# Minibinder variants against a Priestia DUF2642 protein

The target is a DUF2642 domain-containing protein from Priestia.

Target sequence: MALIYGNSGNSANSNVIPGNSNSPITGENPCSCTTSDDFRNYLLTLQSQRVRITTSSEEFSGILLAIKSDYIVLAENQGSLVLIPISKIRTVAEI

Starting binder sequence: SLRRMREMAARRARSMSAEQQVEVLREAARKGNLNYTGYRADRSIRIVVEDGRRRLVLTSKDGTEELTVPIEDAADIVRAYFYLQLLNQ

Co-folded model of the target and the binder:
């Protein structure tokens, strides 16, 4: 499983949050350091770049044109526009 | 130039009302030029009113998933669509 982020559809409040830990699971503080806000912030750094995006069932590639609160807008290489809910994104990579 | 194409797309999108923008998106979806996570639909885009605010609802082809966004996002999506049209000529 390619795990860029623990991007869950739930708010980070569903995790037991000890505060400022980032990600490691060493037994004391279960830290899922990836939240939807962290993942979205990462996506913002990739705006206007060519990216590869995977969901559980599909793979998309193209230019990341816009990042909205709940979804992204991707210009595919074939010339169509794809709206992808951020909650469905499993991985993103700059290409 | 790519910059001029972005300017043209932005200017065209800004000249439209929200209702006109939504119609552009509906037509793009009917043509297969606008997809929602692999979804191809002819009537997947509608405007609803909740709490006095208009929202844009996109529905997956099998009807199992919906994405609801502020109506103001239509301008950004239309701008992206027009830009893509210019790129493809």

Every structure and every effect on binding described here is computed, not measured.

## Trial 1: V69Y

What happens when V69, in the binder's fourth strand, becomes tyrosine?

Result: The modelled interface deteriorates sharply. The valine rests against target Y71, whereas the tyrosine variant cannot be placed reliably on the target. A large ring may not fit where a compact side chain sits, though there is no dependable structure to confirm this. The starting design remains the parent sequence.

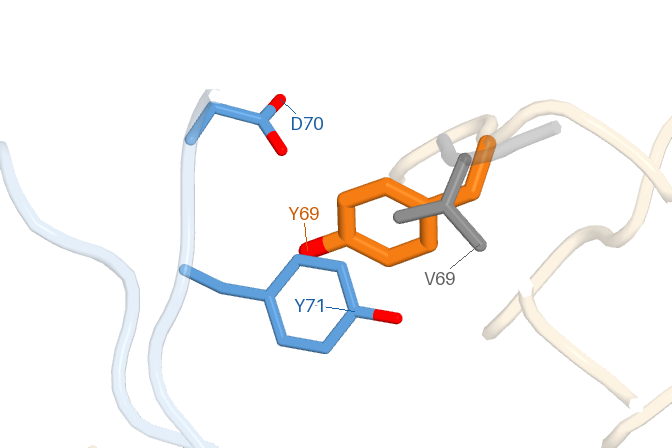
V69Y near target D70 and Y71, with the old side chain gray, the new one orange and target residues blue. In every panel, a dashed line is a polar contact in that particular model; the text goes by what most predictions agree on, which may be fewer bonds.

## Trial 2: I77V

How does shortening I77 to valine, in the binder's third helix, affect the design?

Result: The modelled interface deteriorates. Isoleucine lies against target Y71, while valine only grazes target Y71, L81 and L83. Target L81 also trades its contact with binder A80 for one with binder Y81. The missing carbon probably loosens the hydrophobic fit, and I77 stays.

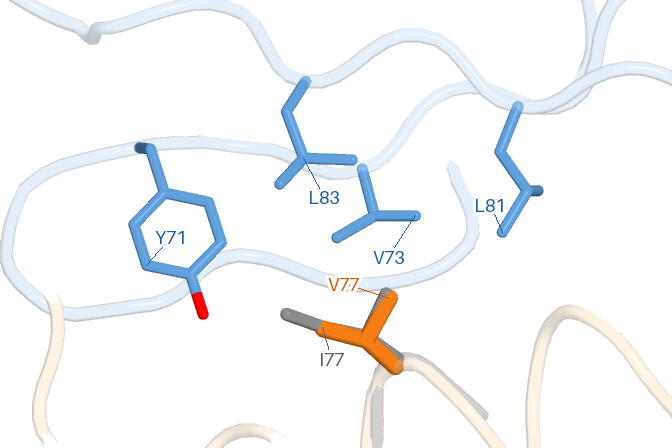
I77V with target Y71, V73, L81 and L83.

## Trial 3: I77E

What if the same binder position takes glutamate?

Result: A large deterioration follows, and the edit is dropped. No trustworthy arrangement of the complex emerges. Since isoleucine meets the ring of target Y71, a likely explanation is that this nonpolar setting poorly accommodates a charge that needs water or a polar partner.

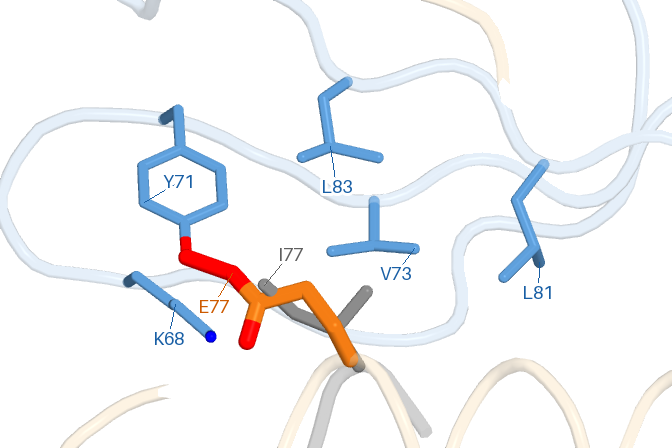
I77E with target K68, Y71, V73, L81 and L83.

## Trial 4: L84W

What does tryptophan do in place of L84, farther along the binder's third helix?

Result: The modelled interface is essentially unchanged. Tryptophan keeps the leucine's contacts with target G79, S80 and L81, reaches target A75 and forms a hydrogen bond to the backbone of target G79. These additions bring no net benefit, so the parent sequence keeps leucine.

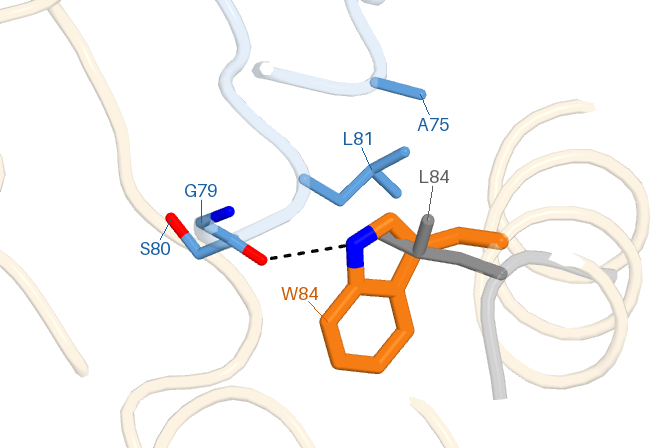
L84W with target A75, G79, S80 and L81.

## Trial 5: I77F

How does the design respond to phenylalanine at binder position 77?

Result: The modelled interface deteriorates greatly. The ring contacts target Y71 and L83, and binder N35 reaches target V82. However, binder D73 loses its salt bridge to target K68, while binder Y83 and L84 part from target L65 and S80, respectively. The extra bulk may displace the helix, suggesting that shape matters here as well as hydrophobicity. Isoleucine is retained.

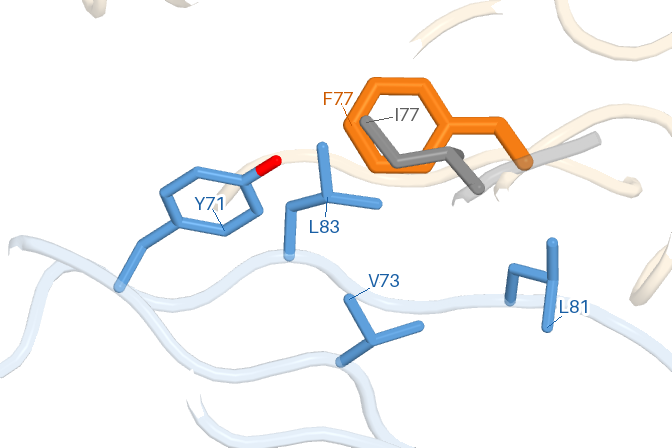
I77F with target Y71, V73, L81 and L83.

## Trial 6: A80D

What follows when A80, in the binder's third helix, becomes aspartate?

Result: The modelled interface improves greatly, and A80D enters the parent sequence. Aspartate touches target L65 and L81, just as alanine does. Meanwhile, binder Y36 loses contact with target P85, binder Y83 leaves target L65, and the salt bridge from binder D73 to target K68 disappears. These contacts do not explain the gain.

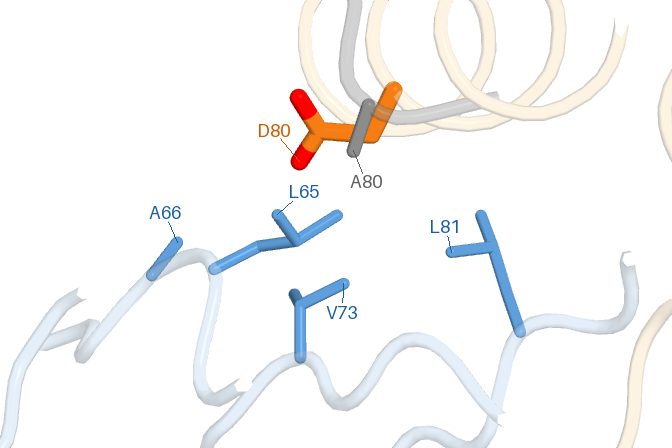
A80D with target L65, A66, V73 and L81.

## Trial 7: D73V

What is the effect of exchanging D73, early in the binder's third helix, for valine?

Result: The modelled interface deteriorates severely. Aspartate both leans on target Y71 and hydrogen-bonds to it, but valine can only lean. Binder L67 also loses target L83, and binder D80 loses target L81. The polar link to the tyrosine appears important, and D73 stays.

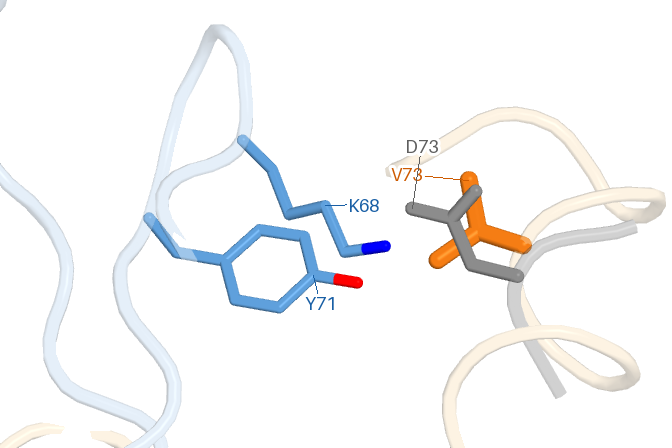
D73V with target K68 and Y71.

## Trial 8: D73L

How does leucine fare at binder position 73?

Result: Here too the modelled interface deteriorates sharply, and the edit is discarded. The binder's placement becomes too uncertain to read contacts from. Like valine, leucine has no side-chain group that can hydrogen-bond to target Y71, which may account for both outcomes.

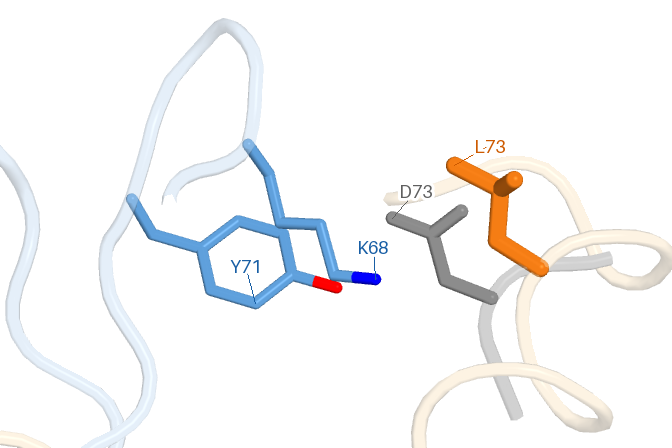
D73L with target K68 and Y71.

## Trial 9: L84A

What happens when binder L84 is trimmed to alanine?

Result: The modelled interface improves, so L84A joins A80D in the parent sequence. Leucine contacts target A75, G79 and L81, of which alanine keeps only G79. Binder D80 moves from target L81 to V73, binder D76 settles against target K68, and binder Y81 meets target L81. A small residue may let the helix sit differently, although the neutral outcome with tryptophan argues against a simple penalty for bulk.

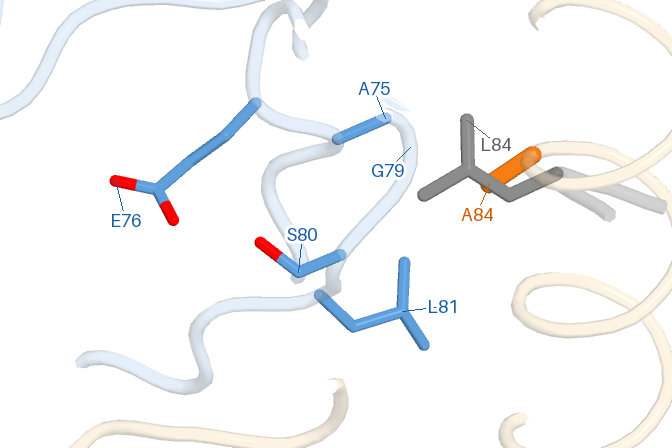
L84A with target A75, E76, G79, S80 and L81.

## Trial 10: D80A

With A84 in the binder, what does returning position 80 to alanine do?

Result: The modelled interface deteriorates, and D80 is kept. Alanine holds on to target L65 but no longer reaches target V73. Around target K68, binder D76 loses its close contact, binder D73 regains its salt bridge, and the like charge of binder R79 moves away. The last two changes look helpful but evidently do not compensate for removing the aspartate.

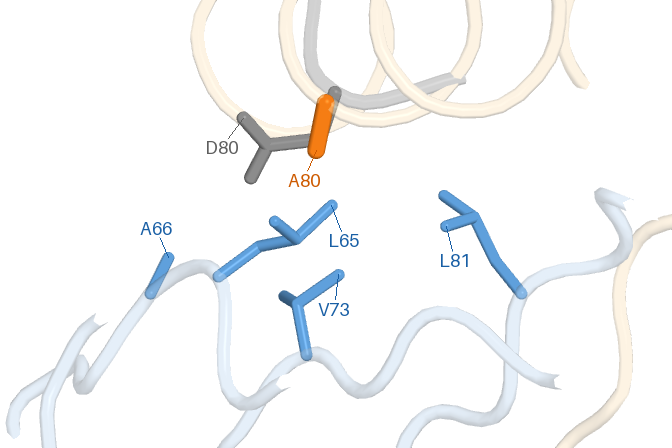
D80A with target L65, A66, V73 and L81.

## Trial 11: D42F

What comes of replacing D42, in a binder loop, with phenylalanine?

Result: The edit improves the modelled interface and is carried forward. Aspartate has no persistent target partner, and phenylalanine only brushes target L83. Binder R6 gains a hydrogen bond to the backbone of target L65, while binder Y36, Y81 and N88 lose packing against target L83, L81 and Q78, respectively. A nonpolar ring may suit the surroundings of target L83 better than a charge, but so light a touch is an incomplete explanation.

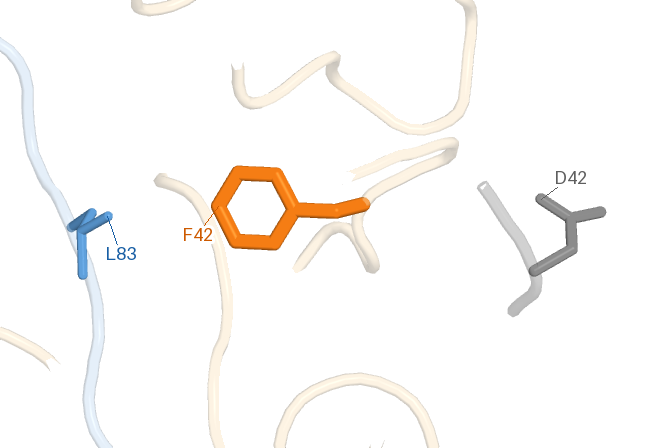
D42F near target L83, with the old binder laid onto the new pose.

## Trial 12: L58K

How does lysine behave in place of L58, in the binder's third strand?

Result: The modelled interface deteriorates steeply, so L58 stays. Leucine lightly touches target L83, whereas lysine finds no lasting partner. Binder Y81 and N88 regain contacts, but binder R6 loses its hydrogen bond, and binder T37 and D73 lose packing against target K88 and Y71, respectively. The charge may disturb a hydrophobic region that supports the binding face.

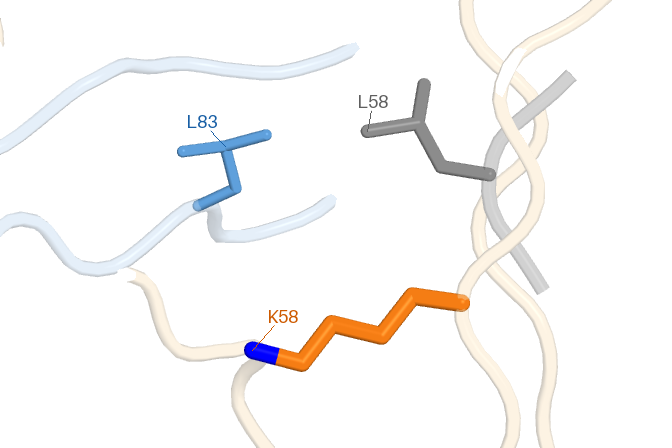
L58K with target L83.

## Trial 13: L67Y

What if L67, in the binder's fourth strand, becomes tyrosine?

Result: The modelled interface deteriorates. Leucine contacts target Y71 and L83. Tyrosine keeps the former and hydrogen-bonds to the side chain and backbone of target D70, but gives up target L83, and binder I77 separates from target Y71. The new polar links seem not to repay the lost nonpolar fit, and the parent sequence keeps L67.

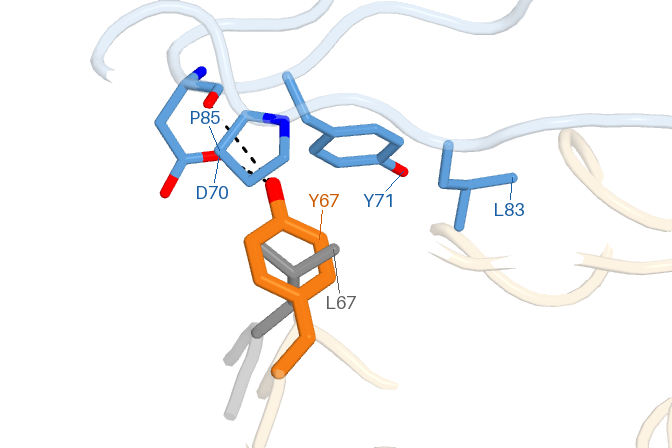
L67Y with target D70, Y71, L83 and P85.

## Trial 14: D80I

How does isoleucine compare with aspartate at binder position 80?

Result: With isoleucine the modelled interface deteriorates, so D80 remains. The new side chain keeps target L65 and V73 and adds target L81. Elsewhere, binder R6 loses its bond to target L65, and binder N88 leaves target G79. Aspartate thus outperforms both a small and a large nonpolar residue, for reasons its hydrophobic neighbours do not reveal.

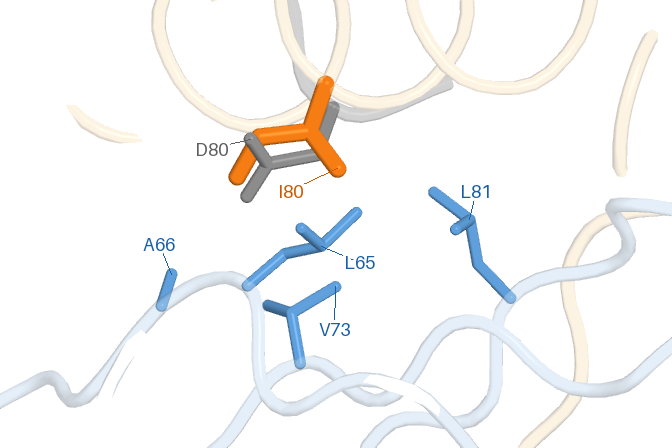
D80I with target L65, A66, V73 and L81.

## Trial 15: N33W

What does tryptophan do at N33, in the loop before the binder's first strand?

Result: The modelled interface holds steady, and the edit is not adopted. The backbone hydrogen bond to target L81 survives, as is plausible for a bond that uses no side-chain atoms. Tryptophan adds contacts with target G79 and S80, perhaps offset by the loss of the hydrogen bond from binder N88 to target Q78.

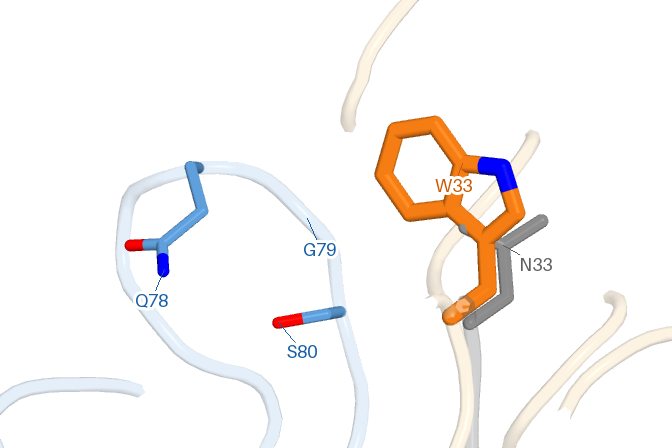
N33W with target Q78, G79 and S80.

## Trial 16: Y39T

What happens when binder loop residue Y39 becomes threonine?

Result: The modelled interface fares about the same, and Y39 stays. Threonine gives up the tyrosine's contact with target F60, but binder T37 takes it over, and binder R40 forms a salt bridge with target E58. Although binder T37 and D73 lose other packing, the loop appears able to compensate for the missing ring.

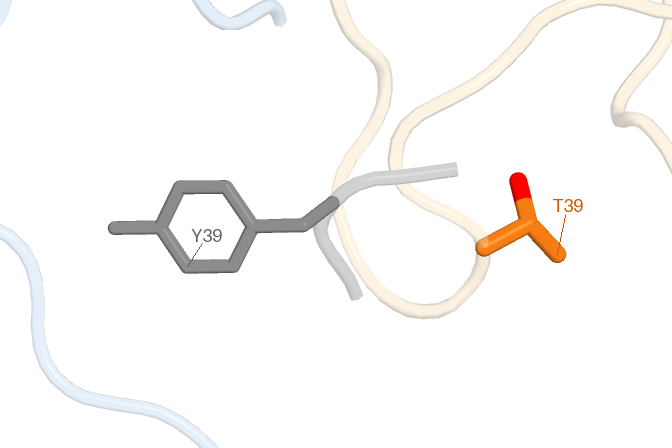
Y39T with the old binder laid onto the new pose and no target residue close enough to be drawn.

## Trial 17: R6E

What is the effect of reversing the charge at R6, in the binder's first helix?

Result: There is no appreciable change in the modelled interface. Arginine donates a hydrogen bond to the backbone of target L65, and glutamate makes no stable contact. That bond therefore seems dispensable and is unlikely to explain the outcomes of D42F, L58K or D80I. The parent sequence keeps R6.

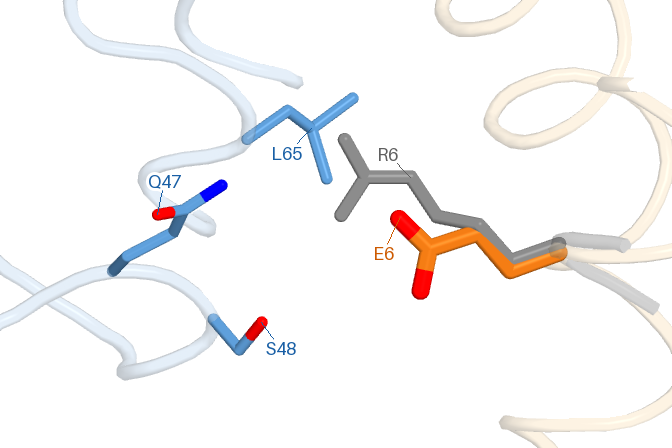
R6E with target Q47, S48 and L65.

## Trial 18: N88S

How does serine perform in place of N88, at the end of the binder's third helix?

Result: The modelled interface neither improves nor deteriorates noticeably, and N88 is retained. Asparagine hydrogen-bonds to the backbone of target Q78 and rests on target G79, while the shorter serine just skims both. Binder F42 sits more firmly on target L83, and binder R6 loses its hydrogen bond. The contacts at this helix tip appear replaceable.

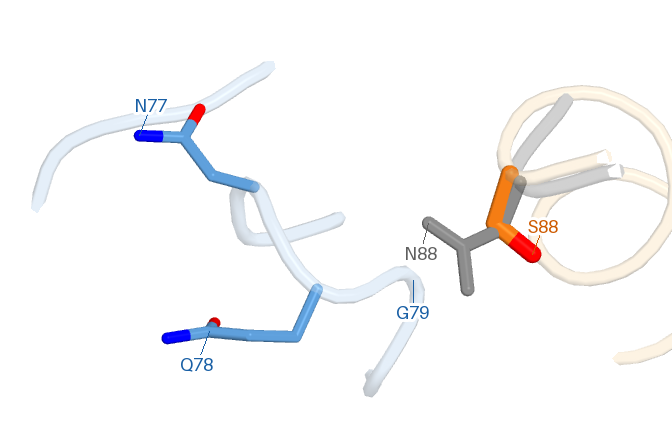
N88S with target N77, Q78 and G79.

## The best design: D42F/A80D/L84A

Final binder sequence: SLRRMREMAARRARSMSAEQQVEVLREAARKGNLNYTGYRAFRSIRIVVEDGRRRLVLTSKDGTEELTVPIEDAADIVRDYFYAQLLNQ

With D42F/A80D/L84A, the modelled interface improves greatly over that of the starting design, and its structure is predicted with confidence.

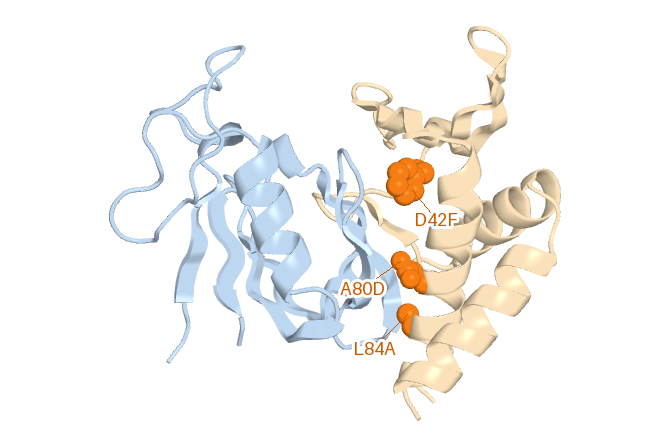
The whole final complex, with the target pale blue, the binder pale orange and the side chains that differ from the start as orange spheres.

## What this target wants from a binder

The predicted interface rests on backbone pairing between binder N33, N35 and T37 and the target strand bearing L81 and L83, together with a cluster of side chains around target Y71. In that cluster, the predictions favor a hydrogen-bonding aspartate at binder position 73 and aliphatic residues of the right size at binder L67, V69 and I77. Near target L83, they favor nonpolar binder residues L58 and F42, even though both touch it only lightly.

Along the binder's third helix, the predictions prefer aspartate at position 80, facing target L65 and V73, and a small alanine at position 84. Binder positions 6, 33, 39 and 88 each tolerate the one alternative tried.

The binder edits to avoid, on these predictions, are aromatic rings at 67, 69 or 77, a shorter or acidic side chain at 77, lysine at 58, and nonpolar replacements for the aspartates at 73 and 80. Extra contacts alone, such as those tryptophan makes at binder position 33 or 84, do not ensure better predicted binding.